# Minibinder variants against a Crp/Fnr family transcriptional regulator

Target, from Pseudomonadota (possibly a single domain of the regulator): MLPDIRSNAERRLGKLFRALDGPNRETLLAFAEFLAQRASASSPVEVQPTTPRPESRPAEETVIAAIKRLRRTYPMLDGGTMLSETSTLMAAHVLHGRDAQAVIDELEQLFASRFDAHDSGNGAPDDPSGT

Starting minibinder, 72 residues: SSPAEEAAAEEARQKAILRDLLKFIFRVLDGELSEAEAYRTLADIAGMTDNPEFKRKLIKLLGEVLEPEPNQ

A model of the two together, with the target as the first chain:
């Protein structure tokens, strides 16, 4: 449904480029650089996904691996704003011996609740009666 | 100082080190560090504590940070 930035047009351009000889490849690159420079006056923005990308949770997962997975699931969230809470949960495991799986459960809740707060700025909250 | 105050101070130091480790994790994941910078930062973090039990835990965590992506 959403347009894919890596669409058929990107694949077609690659095909055309490979079919060109060296001088024409250089011409195409020069033109692309020219157009990109005009666009970068508005600074090109790397696309950040706005929706979560859930991944399956491994059966035996470390707290570090879970943090990595949750960063991939919620790339729109700023890790810097979550440092204090995430480090507290890490400390519960490392310093206080809390079970890794329980800490991972809490990490998932932390990231999900931060996404709900982030998503409230981008759209209407879900209706609680829906489930 | 009391034993409770000493334990709280040590815990606060260890929490600060774990927070630095987490900052490092996020920088690695965001692609902000070269591999050489990452190893130098790991060595700095490991040197922040003289507590041998905590240092052992910290070195284990640092190894987990550098593991390849676990999701298959």
């Amino acid at each position: 449904m959403l347009p894919d930035i890596r669409s058929n047009a990107e694949r077609r351009l690659g095909k055309l480029f490979r079919a060109l000889d060296g001088p024409n490849r250089e011409t195409l690159l020069a033109f692309a650089e020219f157009l990109a420079q005009r666009a970068s006056a508005s600074s090109p923005v790397e696309v950040q996904p706005t929706t979560p990308r859930p991944e399956s949770r491994p059966a035996e997962e470390t707290v570090i691996a879970a943090i990595k997975r949750l960063r991939r699931t919620y790339p729109m969230l700023d890790g810097g704003t979550m440092l204090s809470e995430t480090s507290t949960l890490m400390a519960a495991h490392v310093l206080h011996g809390r079970d890794a799986q329980a800490v991972i459960d809490e990490l998932e809740q932390l990231f999900a609740s931060r996404f709900d707060a982030h998503d409230s700025g981008n759209g209407a909250p879900d209706d609680p009666s829906g489930t | 100082s009391s034993p409770a105050e000493e334990a709280a101070a040590e815990e606060a130091r260890q929490k600060a080190i774990l927070r630095d480790l987490l900052k490092f994790i996020f920088r690695v994941l965001d692609g902000e560090l070269s591999e050489a910078e990452a190893y130098r930062t790991l060595a700095d973090i490991a040197g922040m504590t003289d507590n041998p039990e905590f240092k052992r835990k910290l070195i284990k965590l640092l190894g987990e940070v550098l593991e390849p992506e676990p999701n298959q």

The site is mostly helical. The target offers nonpolar side chains at Ile64, Ile67, Leu83, Met90, Ala91, Val94 and Leu95, along with the basic Lys68, Arg71 and Arg72. The binder meets them with helices 1 and 3 and its C-terminal loop. All structures here are computed, and effects on binding are estimated from those models, not measured.

Each design is made from, and compared with, the best one so far, called the template. Substitutions are always in the binder, and target residues are identified as such.

Design 1 is K57R. Lys57 in helix 3 rests against target Val94 and hydrogen-bonds to its backbone. Predicted binding is about unchanged. Arginine keeps the hydrogen bond but loses the packing, which suggests that either long basic side chain serves.

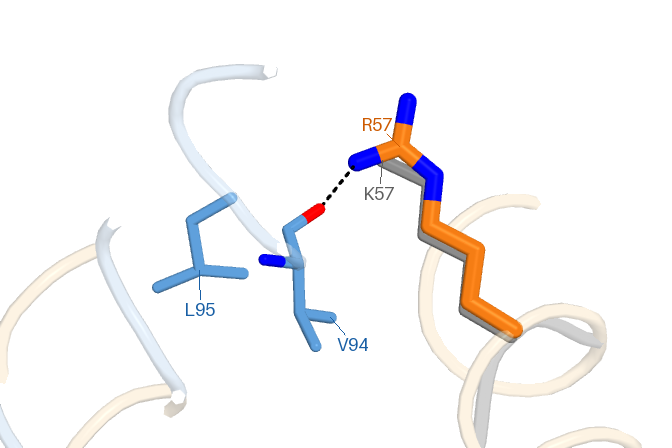
K57R beside target Val94 and Leu95, with the old side chain gray, the new one orange and target residues blue. Dashes in these pictures mark polar contacts in a single prediction; the text follows the consensus of the predictions, so the two can differ.

Design 2 is E64T. Glu64 in helix 3 lies against target Thr62 and Ile64, and its backbone hydrogen-bonds to target Lys68. The substitution is predicted to weaken binding. Threonine only grazes these residues, the binder shifts, and Glu67 loses its own backbone bond to target Lys68. The short, branched side chain probably lacks the reach.

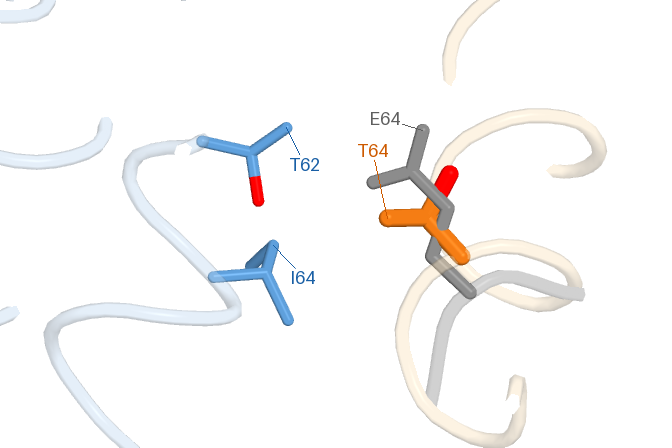
E64T with target Thr62 and Ile64.

Design 3, E67Y+N71T, alters the loop, where the Glu67 backbone bonds to target Lys68 and Asn71 brushes target Glu55 and Arg72. The pair makes little difference to predicted binding. Neither new residue makes a firm contact, the binder shifts, and Glu69 loses its salt bridge to target Arg72. These loop contacts may therefore contribute little.

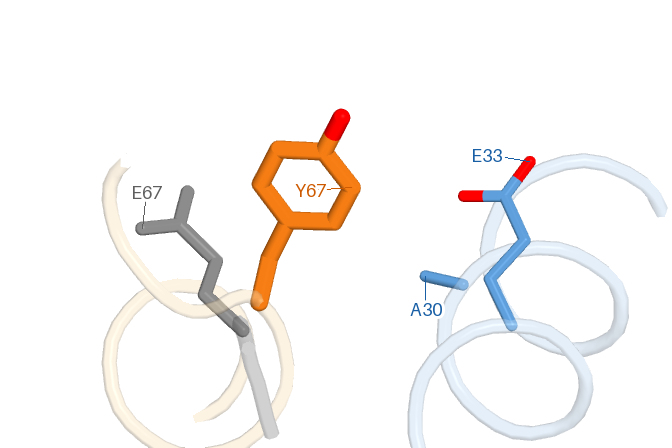
E67Y with target Ala30 and Glu33.

Design 4 is R19Y+L22R, in helix 1. Arg19 lightly touches target Leu83 and Ser87, while Leu22 sits among target Ile67, Leu83, Thr86, Ser87 and Met90. The pair is predicted to weaken binding greatly, and the binder can no longer be placed reliably. Burying a charge in a largely nonpolar pocket is a plausible cause, though neither substitution is tested alone.

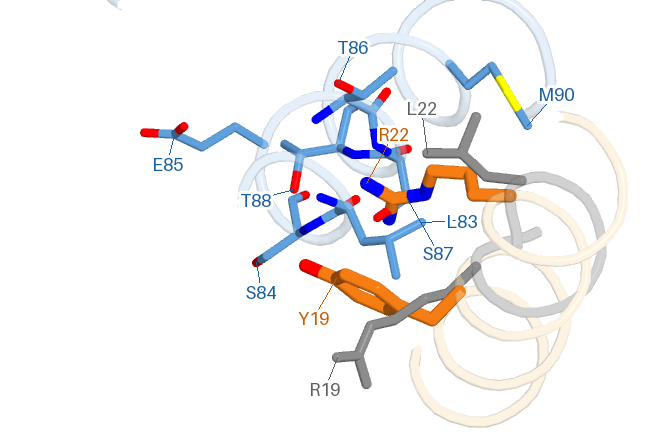
R19Y+L22R laid onto the template's pose, near target Leu83, Thr86, Ser87 and Met90.

Design 5 is I25L. Ile25 in helix 1 only just reaches target Ile64 and Ile67. This change is predicted to strengthen binding greatly, and the design becomes the template. Leu25 packs against both residues and against target Lys68. Leucine is the same size as isoleucine but branches farther from the backbone, which probably puts its bulk where the target can use it.

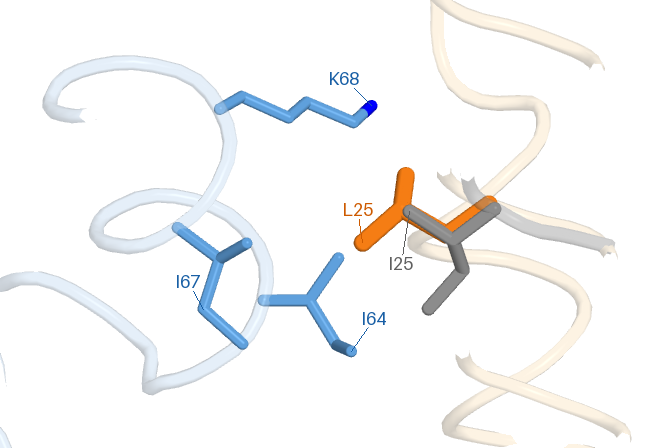
I25L with target Ile64, Ile67 and Lys68.

Design 6 is Q14E+E69H. Gln14 in helix 1 touches target Leu95, and Glu69 in the loop rests on target Lys68 and pairs with target Arg72. Binding is predicted to stay much the same. Glu14 keeps its contact, while His69 packs against target Arg72 and hydrogen-bonds to it, perhaps making up for the salt bridge.

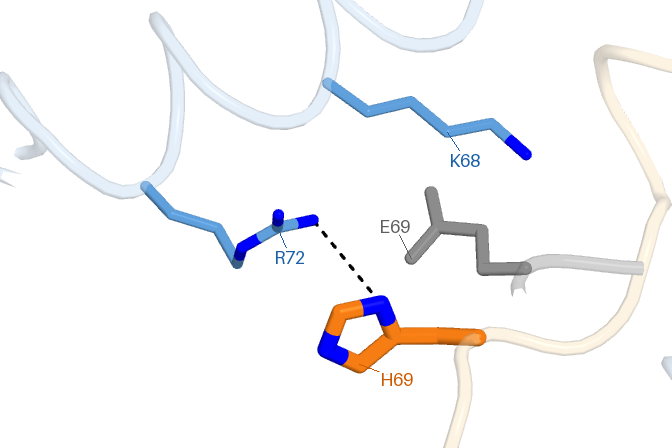
E69H with target Lys68 and Arg72.

Design 7, L25V+E69L, replaces the leucine against target Ile64, Ile67 and Lys68 and the glutamate paired with target Arg72. Predicted binding weakens sharply. Val25 merely skims target Lys68, and Leu69 finds no lasting partner. Valine looks too short to fill leucine's place, although its effect cannot be separated from that of the loop substitution.

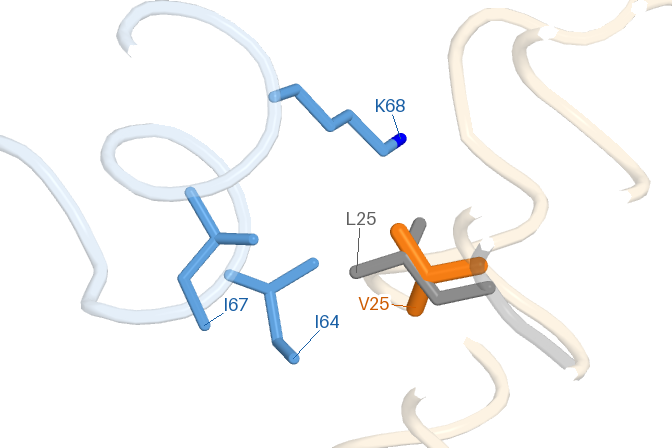
L25V with target Ile64, Ile67 and Lys68.

Design 8 is Q14V+E64Y. Gln14 contacts target Leu95, and Glu64 contacts target Thr62, Ile64 and Lys68. Together they are predicted to weaken binding when replaced this way. Both new residues keep those partners and Glu11 and Lys15 gain contacts, but Leu18 parts from target Val94 and Leu95, and Leu21 from target Met90. The lost nonpolar packing may outweigh the gains.

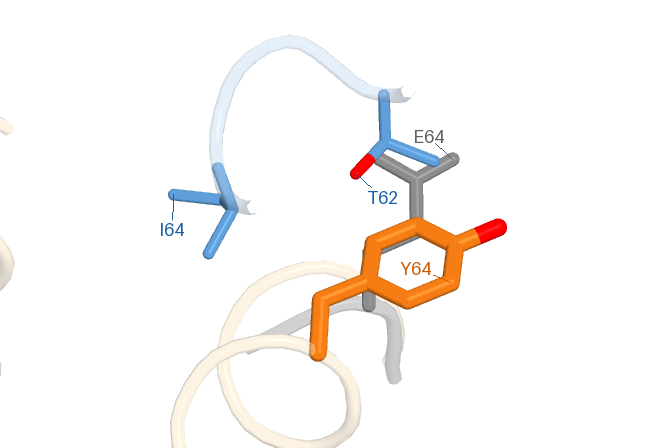
E64Y with target Thr62 and Ile64.

Design 9, L21P+E64D, changes the same glutamate along with Leu21, which leans on target Met90. A large weakening of binding is predicted. Pro21 has no stable contact, Asp64 loses target Thr62, and the binder shifts. Proline may distort helix 1 and aspartate has less reach, so both could contribute.

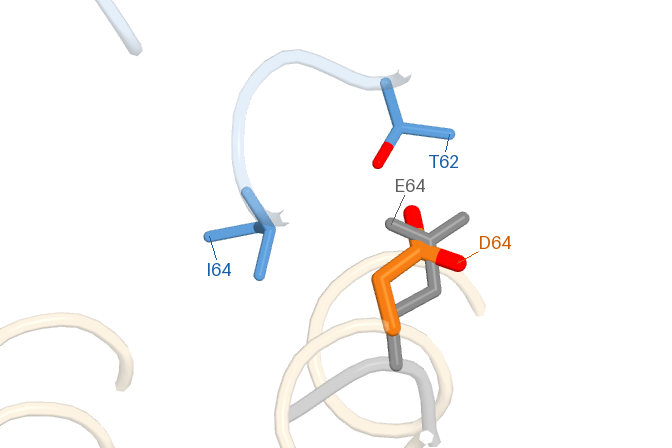
E64D with target Thr62 and Ile64.

Design 10 is L22K+V65M. Leu22 fills the pocket formed by target Leu83, Thr86, Ser87 and Met90. Val65 in helix 3 touches target Ile64 and bonds through its backbone to target Lys68. The combination is predicted to weaken binding severely, and no dependable bound arrangement emerges. As in design 4, a charge at position 22 is a possible cause, but a second substitution clouds the reading.

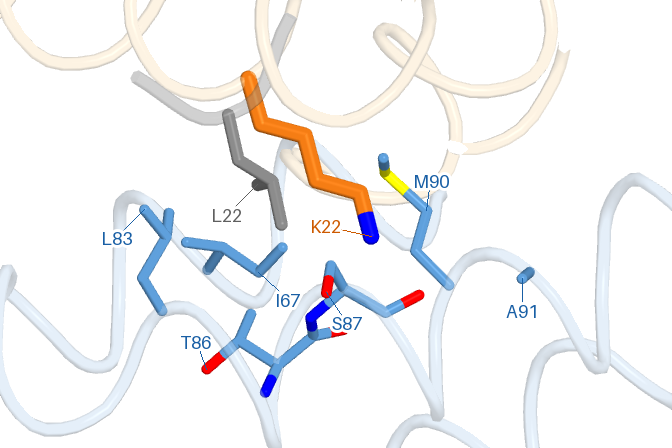
L22K laid onto the template's pose, near target Ile67, Leu83, Thr86, Ser87 and Met90.

Design 11, L21I+L22H, replaces the leucine on target Met90 and its neighbor in the pocket. Predicted binding is much weaker. The binder shifts and Ile21 loses steady contact, although His22 keeps the pocket contacts and adds a hydrogen bond to the backbone of target Thr86. Burying a polar ring may cost more than that bond returns, and the loss at position 21 may add to the penalty.

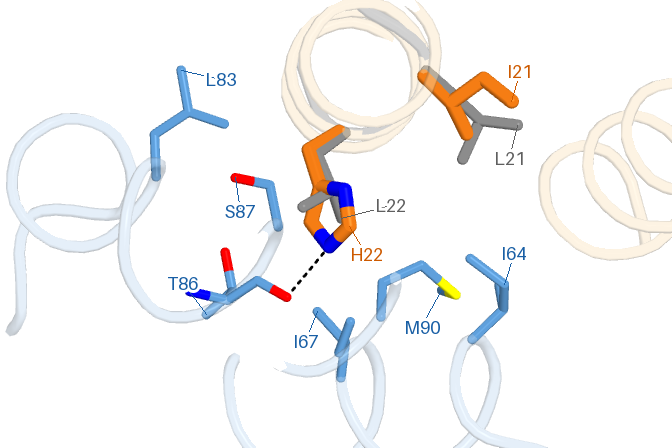
L21I+L22H with target Ile64, Ile67, Leu83, Thr86, Ser87 and Met90.

Design 12 is L18D+D30Y, in helix 1. Leu18 covers target Met90, Ala91, Val94 and Leu95, and Asp30 forms a salt bridge with target Arg71. These substitutions are predicted to weaken binding greatly. The modelled complex is too uncertain to show contacts. Either a charge on the nonpolar patch or removal of the salt bridge could be responsible.

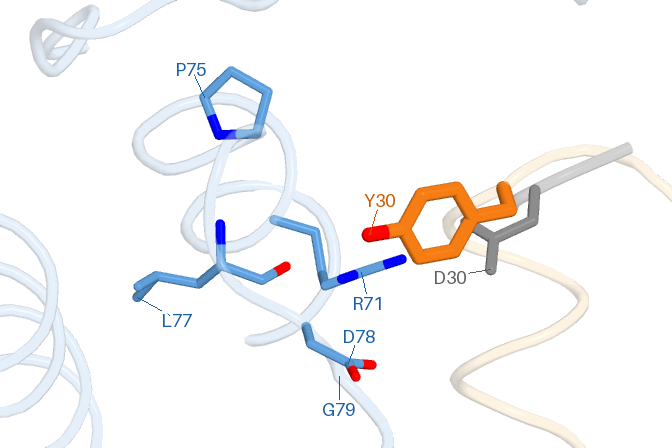
D30Y laid onto the template's pose, near target Arg71, Asp78 and Gly79.

Design 13 is L61I. Leu61 in helix 3 contacts target Ile64 and Val94. The swap is predicted to weaken binding. Isoleucine touches the same residues, so the contacts do not explain the result. Branching next to the backbone may suit the helix less well.

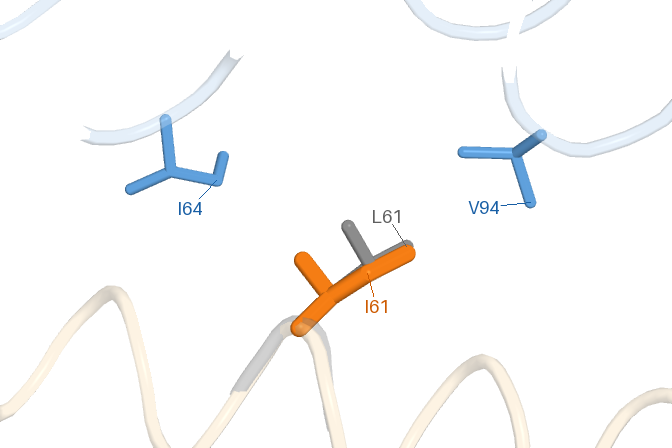
L61I with target Ile64 and Val94.

Design 14, L22M+E64R, changes the pocket leucine and the glutamate lying on target Thr62 and Ile64. The pair is predicted to strengthen binding, and this design becomes the template. Met22 trades target Leu83 for target Ile67, while Arg64 keeps the glutamate's contacts. Arg19 gains a hydrogen bond to target Ser84 and Phe26 reaches target Ile67 and Thr86, though Leu21 loses target Met90 and Leu61 loses target Ile64. Flexible, nonpolar methionine may let helix 1 settle better, but the gain can only be assigned to the pair.

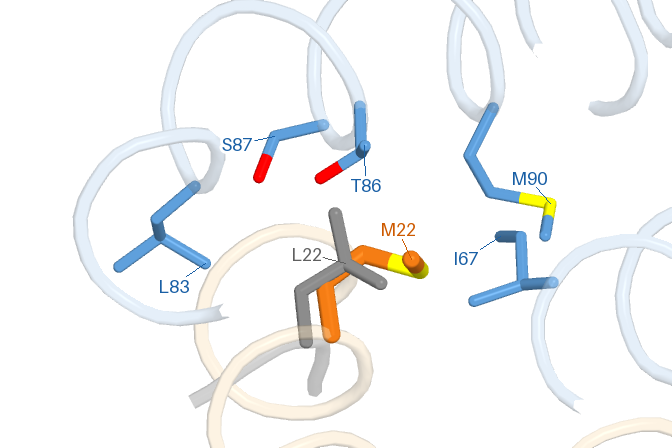
L22M with target Ile67, Leu83, Thr86, Ser87 and Met90.

Design 15 is L18F. In this template Leu18 rests on target Ala91, Val94 and Leu95. Weaker binding is predicted. Phenylalanine also reaches target Ser87 and Met90, but Glu11 loses its hydrogen bond to target His96, and Arg19 and Phe26 give up some packing. The larger ring seems to make its contacts at the expense of the rest of the helix.

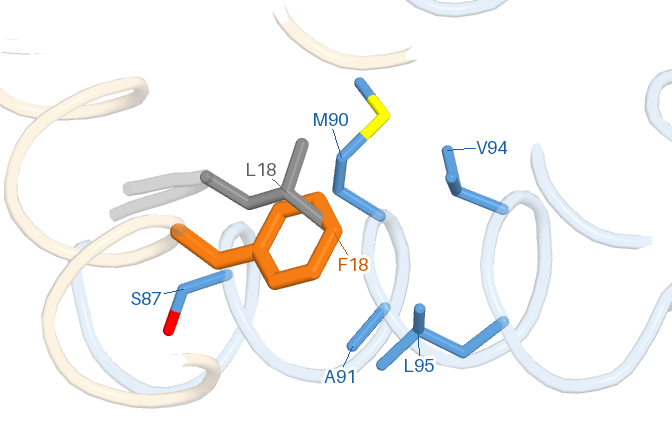
L18F with target Ser87, Met90, Ala91, Val94 and Leu95.

Design 16, E69D, shortens the loop glutamate that touches target Lys68 and pairs with target Arg72. Predicted binding holds about steady. Aspartate forms salt bridges with both, but charge pairs on a loop are probably too exposed to water to add much.

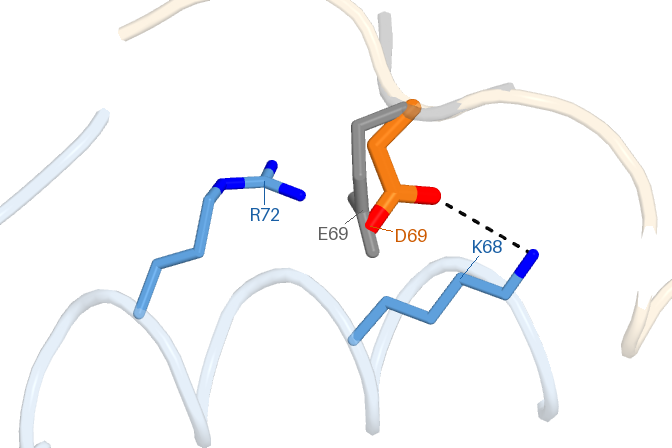
E69D with target Lys68 and Arg72.

Design 17 is K23A+F26M, in helix 1. Lys23 touches target Leu83, and Phe26 spans target Ile67, Arg71, Gly79, Leu83 and Thr86. The two changes are predicted to weaken binding. Ala23 keeps its contact, but Met26 loses target Ile67 and Leu83. The binder shifts, separating Arg19 from target Ser84 and Leu25 from target Ile64. The ring's broad face may help seat the helix, though an effect of K23A cannot be excluded.

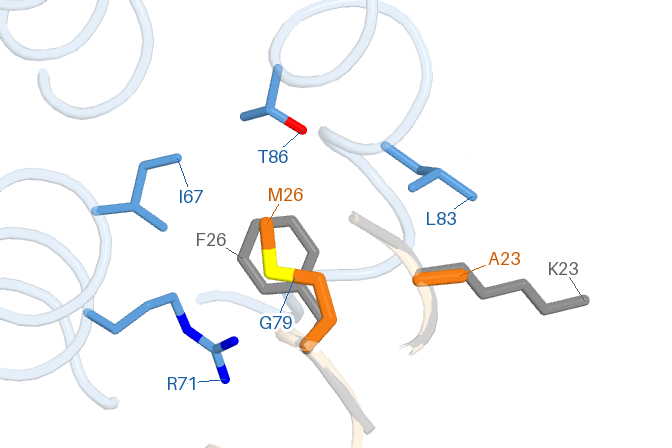
K23A+F26M with target Ile67, Arg71, Gly79, Leu83 and Thr86.

The best overall is design 14, which carries L22M+I25L+E64R. It is predicted to bind far more strongly than the start, and its interface is modelled with confidence.

Final sequence: SSPAEEAAAEEARQKAILRDLMKFLFRVLDGELSEAEAYRTLADIAGMTDNPEFKRKLIKLLGRVLEPEPNQ

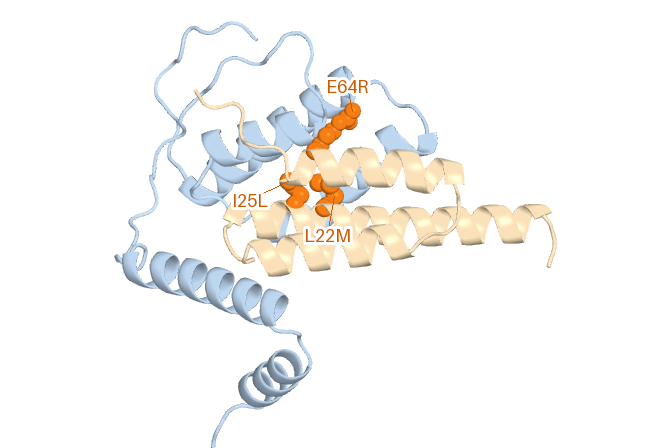
The whole final complex, with the target pale blue, the binder pale orange and the side chains that differ from the start as orange spheres.

For this target, the predictions favor a well-fitted nonpolar face on binder helix 1: leucine at 18, methionine or leucine at 22, leucine at 25 and phenylalanine at 26. Leu25, against target Ile64, Ile67 and Lys68, has the clearest individual support. On helix 3 they favor leucine over isoleucine at 61, lysine or arginine at 57, and a long, flexible side chain of either charge at 64. The best design also retains Leu29 and the salt bridge from Asp30 to target Arg71, neither of which is tested alone. The loop tolerates several changes without a predicted gain.

The predictions argue against phenylalanine at 18 and threonine at 64. On the less direct evidence of paired substitutions, they also disfavor charged or polar residues at 22, aspartate at 18, proline within helix 1 and valine at 25. Shape and chemical match appear to matter more here than simply adding contacts.